Design review of a minibinder against a UPF0033 domain-containing protein

The target was a UPF0033 domain-containing protein from Alphaproteobacteria, or possibly one domain of it: MQKKIMNIINLSGEVCPMTFVKTRLAIEKINYGERIKVIFDSSEAEVNVPRSLKELNHKIIEINKLDQNNFYIIIEK

The starting design was an 86-residue minibinder: SNYSEEEIRENLEELLELSDKVKNLLRAGKMPLEQAKKEHRHNTADHYALLGMLRKKGFFKSARELEKKVKKLVKEVDEAIREKEQ

Predicted structure:
Amino acid sequence: MQKKIMNIINLSGEVCPMTFVKTRLAIEKINYGERIKVIFDSSEAEVNVPRSLKELNHKIIEINKLDQNNFYIIIEK
Amino acid sequence: SNYSEEEIRENLEELLELSDKVKNLLRAGKMPLEQAKKEHRHNTADHYALLGMLRKKGFFKSARELEKKVKKLVKEVDEAIREKEQ
């Protein structure tokens, strides 16, 4: 059975520190074992958000490009 | 990247709730000390980053009011950490 993504959060147009702040606040709103998908369009976020998530012991399930300027991260609480 | 005063304030208020949660979980023995220290460091940096955004955009009254809340809560979390280190 495939785990359900509870929410897709689009943070395109957001910049540091709001990229991390809004990602972290979204993680706090889900239950343990649940997943969210967060979309970014900033190369700074592509480096810094995964690093910050790992420092706080959040599970990164997947990071992939959507297109040349956009990527997403799937995060499990 | 055109954040309104209200949006910055709302996100900072939510982050303050997160810091309060760290304090309460640590005191209740429900969060490991080293994790609480990491959370506290990241929360504090984010509080001041958002205060910086308010100041850079000229929202000085909001920045002064919210900084008082930030300083109070940062001190409370520092105290909770110190209690567990004793």

The site was mostly helical, with a hydrophobic patch formed by target Val15, Pro17, Met18, Phe20, Val21, Leu25 and Leu56. Charged target residues bordered it, including Arg24, Glu28, Lys29 and Glu55. The binder met this surface with its N-terminal loop and first two helices. All structures and binding changes described here were computed, and none was checked by experiment.

1. The first swap was Ile8Val in binder helix 1, where isoleucine only grazed target Met18. Carrying Ile8Val, the binder was predicted to bind much like the starting design, which remained the current lead. Valine made no lasting contact, so trimming this marginal side chain probably gave up little.

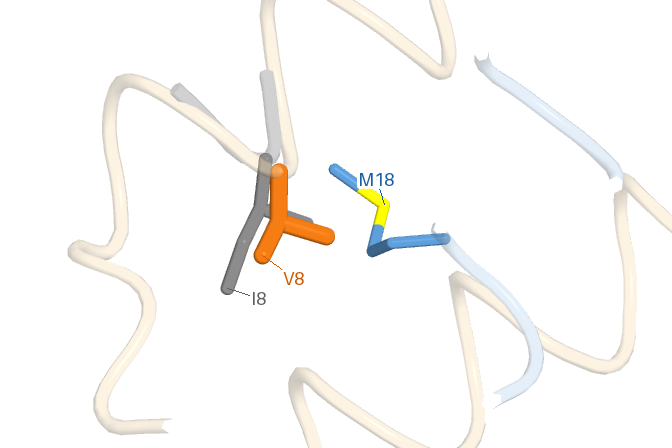
Ile8Val beside target Met18, with the old side chain in gray, the new one in orange and the target residue in blue. Dashes in these pictures mark polar contacts in a single prediction; the text counts only contacts that most of the models share.

2. Glu14Ile replaced a helix 1 glutamate that lay against target Leu25 and formed a salt bridge with target Lys29. The variant's predicted affinity was far lower than the current lead's, and the swap was dropped. Isoleucine still touched Leu25 but could not pair with Lys29. A branched, nonpolar side chain may have been a poor neighbor for that positive charge.

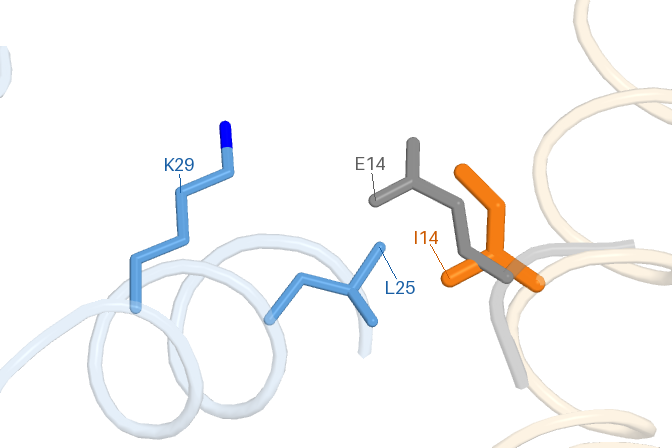
Glu14Ile with target Leu25 and Lys29.

3. Glu14Asp shortened the same glutamate, the partner of target Leu25 and Lys29. With it included, the binder was expected to track the current lead closely, and glutamate stayed. Aspartate kept the Leu25 contact and, like isoleucine, lost the salt bridge. Losing the bridge therefore could not alone explain round 2, and an acidic or at least polar side chain seemed to matter more.

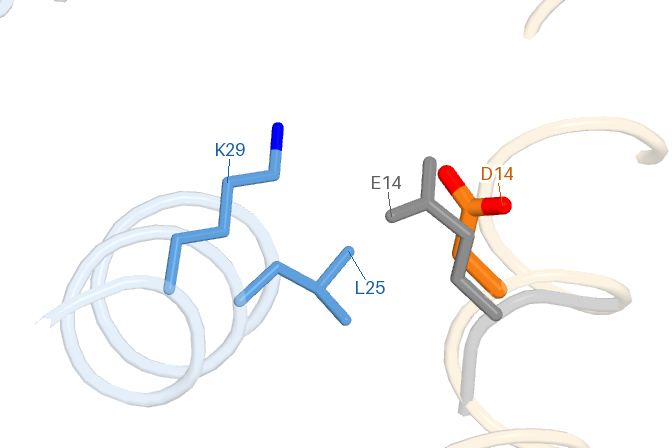
Glu14Asp with target Leu25 and Lys29.

4. Glu39Leu removed a helix 2 carboxylate that paired with target Arg24. The modelled interface was likely on a par with the current lead's, so the swap was not kept. Leucine rested against target Leu56 instead, and this hydrophobic contact may have offset the lost ion pair.

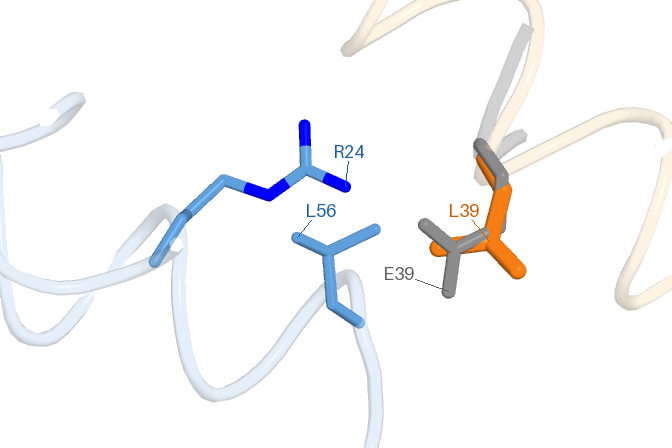
Glu39Leu with target Arg24 and Leu56.

5. His42Tyr changed a helix 2 histidine that touched target Glu55 and Leu56 and hydrogen-bonded to the former. Carrying His42Tyr, the design was predicted to be a stronger binder, and it became the current lead. Tyrosine preserved those interactions and also reached target Phe20 and Ser52, while binder Gln35 gained hydrogen bonds to target Asn57 and the Leu56 backbone. The larger ring probably covered more of the hydrophobic surface while still satisfying Glu55.

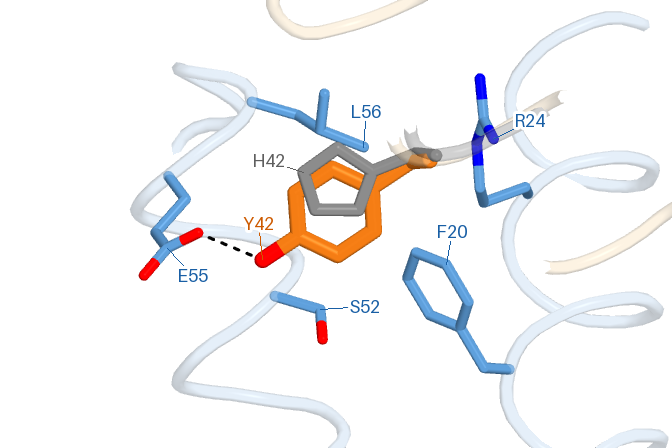
His42Tyr with target Phe20, Arg24, Ser52, Glu55 and Leu56.

6. Lys21Ala cut back a helix 1 lysine that lay along target Glu28 and formed a salt bridge with it, near the like charge of target Lys77. The variant's computed affinity was lower than the current lead's, and lysine was retained. Alanine had no stable contact with the target. The attraction to Glu28 had apparently outweighed any repulsion from Lys77.

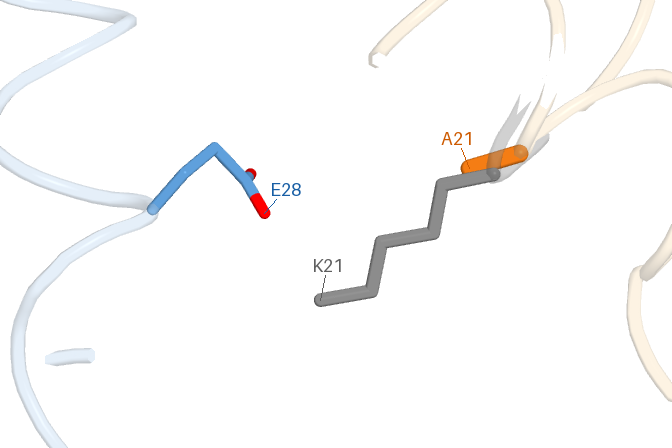
Lys21Ala with target Glu28.

7. Leu18Tyr enlarged a helix 1 residue that leaned on target Glu28. With this swap, the binder was expected to perform about as well as the current lead, which stayed in place. Tyrosine touched the same glutamate, and small gains and losses appeared elsewhere. The ring found no additional partner, which may be why its bulk brought no benefit.

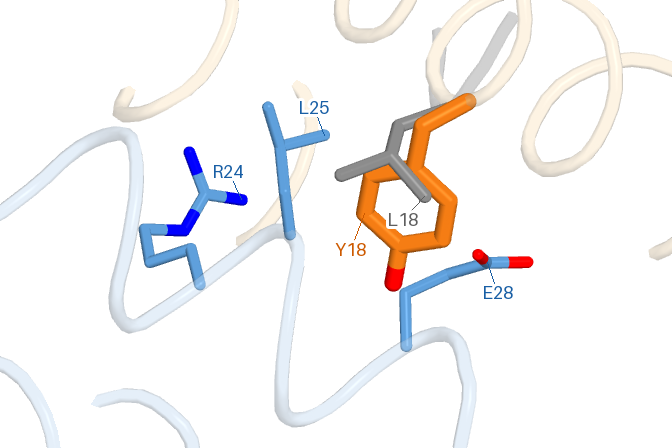
Leu18Tyr with target Arg24, Leu25 and Glu28.

8. Tyr3Asn altered the binder's N-terminal loop, where tyrosine nestled against target Glu14, Val15 and Met18 and hydrogen-bonded to that glutamate and the Val15 backbone. The modelled interface was likely worse than the current lead's, and the swap was set aside. Asparagine kept only the hydrogen bond to target Glu14, and binder Ser1 lost touch with Val15. The aromatic ring probably anchored the loop in a way that a small amide could not.

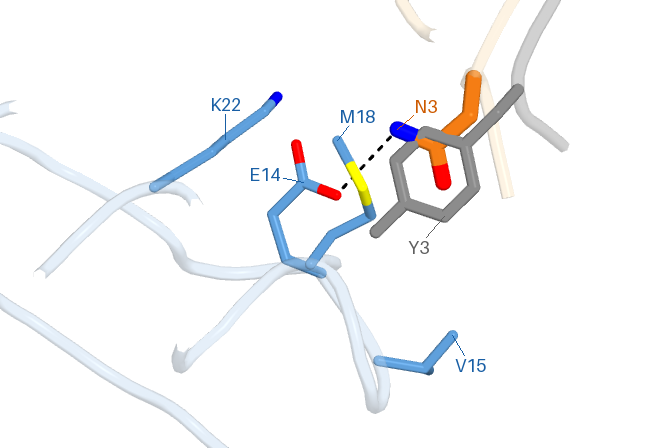
Tyr3Asn with target Glu14, Val15, Met18 and Lys22.

9. Glu39Lys reversed the charge of a residue that, in the current lead, paired with target Arg24 and touched target Leu56. Carrying Glu39Lys, the binder was predicted to bind about as before, and the lead was unchanged. Lysine formed a salt bridge with target Glu28, while binder Gln35 lost its hydrogen bonds to the target. With both charges available nearby, one ion pair seemingly stood in for another.

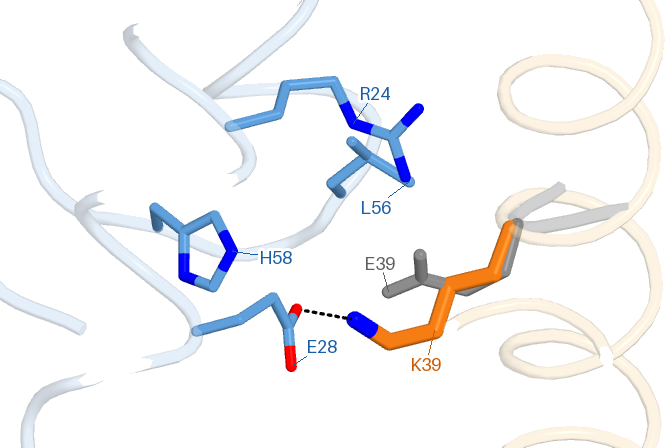
Glu39Lys with target Arg24, Glu28, Leu56 and His58.

10. Asn43Leu replaced a helix 2 amide that hydrogen-bonded to target Arg24. The variant's predicted affinity seemed the same as the current lead's, so asparagine stayed. Leucine found no steady partner, binder Tyr42 and Asp46 lost contact with target Phe20, and Asp46 lost its salt bridge to Arg24. Binder Leu50 picked up target Val21, but the contacts did not readily explain why the losses cost so little.

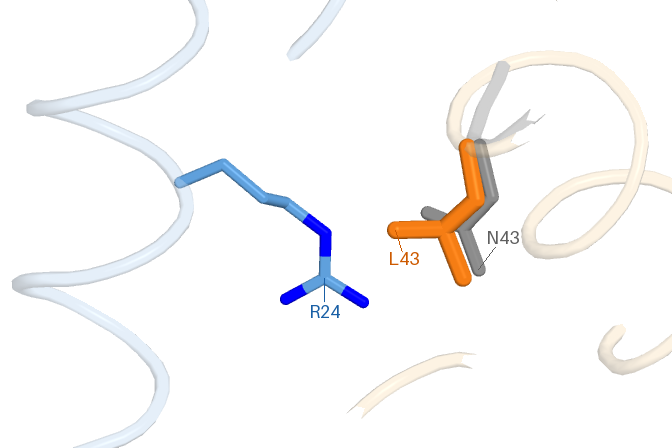
Asn43Leu with target Arg24.

11. Asp46Asn neutralized a helix 2 aspartate that sat against target Phe20 and Val21 and formed a salt bridge with target Arg24. With it included, the binder was expected to outbind the current lead, and the swap was carried forward alongside His42Tyr. Asparagine kept only the Val21 contact, so the contacts alone did not explain the gain. One possibility was that a neutral amide cost less to bury against hydrophobic residues than a carboxylate, which holds water tightly.

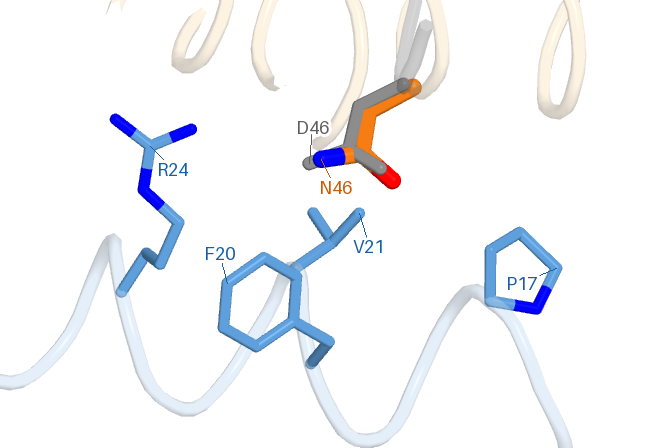
Asp46Asn with target Pro17, Phe20, Val21 and Arg24.

12. Glu39Leu came up again on the new lead, whose glutamate still paired with target Arg24 and touched target Leu56. The computed interface was likely equal to the current lead's, and the swap was not adopted. Leucine held the Leu56 contact, and binder Asn46 gained a hydrogen bond to Arg24, perhaps compensating for the missing salt bridge.

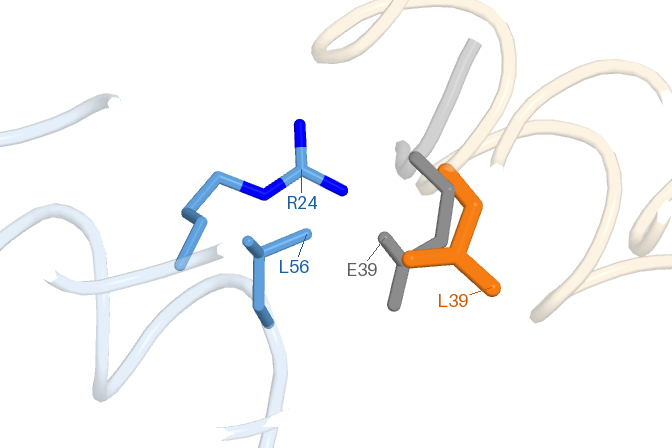
Glu39Leu with target Arg24 and Leu56.

13. Ala28Ser added a hydroxyl to a helix 1 residue with no lasting target contact. Carrying Ala28Ser, the binder was predicted to be no different in strength from the current lead, which was kept. Serine also stayed clear of the target, presumably too far away to affect the interface.

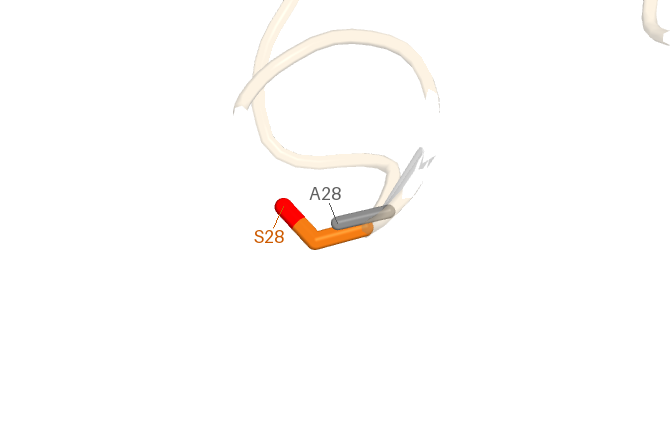
Ala28Ser, with no target residue close enough to be drawn.

14. Glu17Gly removed a helix 1 side chain that did not steadily engage the target. The variant's modelled affinity was about that of the current lead, and glutamate remained. Glycine made no stable contact either. It tends to destabilize helices, but any such cost was not evident in the binding prediction.

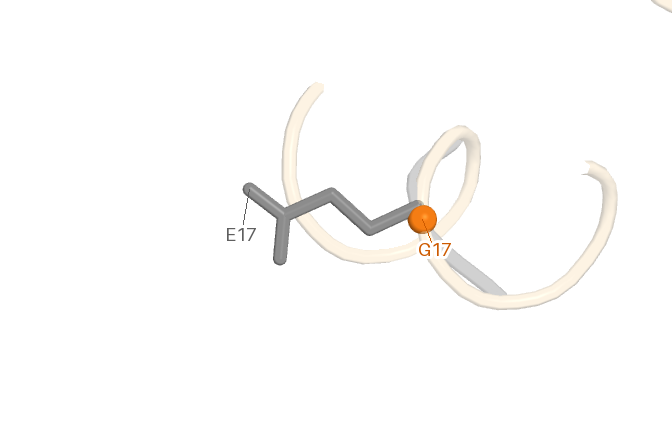
Glu17Gly, with no target residue near enough to show.

15. Lys71Ile changed a helix 3 lysine that had no regular partner on the target. With this swap, the binder was expected to stay level with the current lead, and it was not taken forward. Isoleucine likewise had no partner, probably because this position lay away from the binding face.

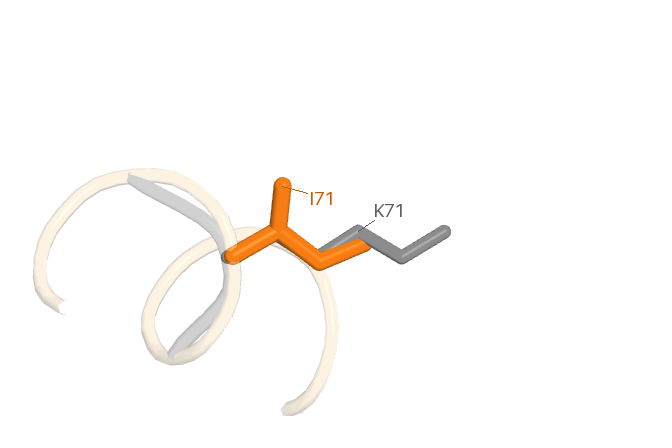
Lys71Ile, with no target residue within drawing range.

16. Leu73Lys introduced a charge in helix 3, replacing a leucine that also lacked steady target contact. The predicted interface was likely as good as the current lead's, and leucine stayed. Lysine did not reach the target, and the small contact shifts along binder helix 1 apparently had little net effect.

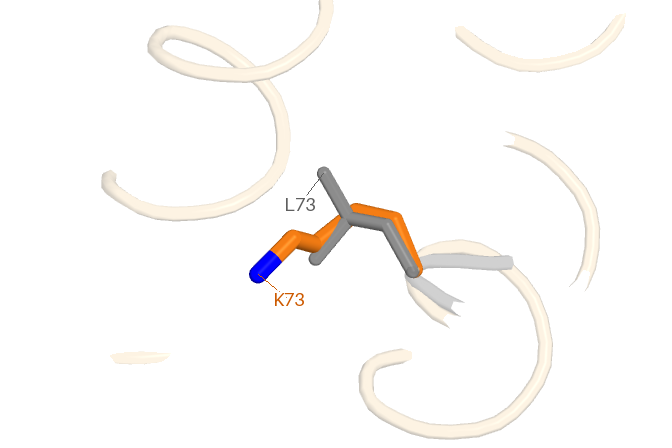
Leu73Lys, with no target residue close enough to appear.

17. Ile8Met replaced the helix 1 isoleucine, which by now rested on target Met18. Carrying Ile8Met, the design was predicted to be a weaker binder than the current lead, and the swap was rejected. Methionine made no stable contact, and binder Tyr3 lost both its packing and its backbone hydrogen bond with target Val15. Since valine had been tolerated in the starting design, the longer, unbranched side chain may have unsettled the neighboring loop.

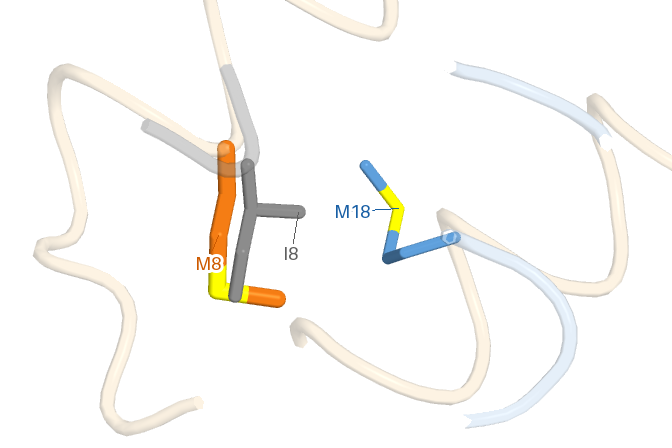
Ile8Met with target Met18.

The best design overall came from round 11 and carried His42Tyr and Asp46Asn. It was predicted to bind better than the starting design, and its interface was modelled with confidence.

Its sequence was: SNYSEEEIRENLEELLELSDKVKNLLRAGKMPLEQAKKEHRYNTANHYALLGMLRKKGFFKSARELEKKVKKLVKEVDEAIREKEQ

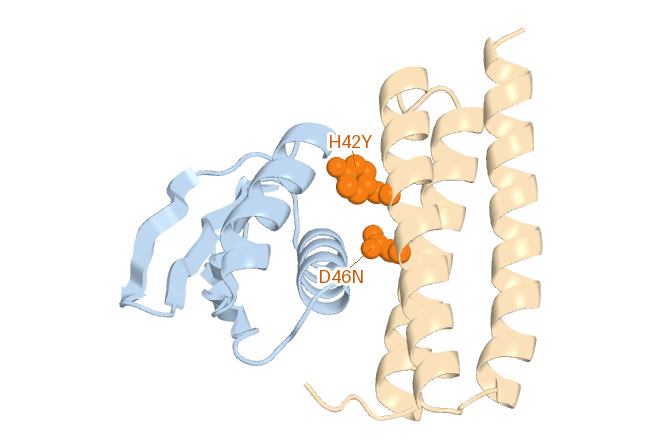
The final complex, with the target in pale blue, the binder in pale orange and the changed side chains, Tyr42 and Asn46, as orange spheres.

For this target, the predictions favored tyrosine at two binder positions: position 3, against target Glu14, Val15 and Met18, and position 42, across target Phe20, Ser52, Glu55 and Leu56. Each combined broad packing with hydrogen bonding. They also favored a neutral amide at binder position 46 beside target Val21, an acidic residue at position 14 near target Lys29, and lysine at position 21 opposite target Glu28. Binder position 8 suited isoleucine or, in the starting design, valine. Binder positions 18, 39 and 43 tolerated the swaps tried, and changes away from the interface brought no predicted gain. On this evidence, the binder changes to avoid were replacing Glu14 with a hydrophobic residue such as isoleucine, shrinking Tyr3 or Lys21, putting methionine at position 8, and restoring aspartate at position 46.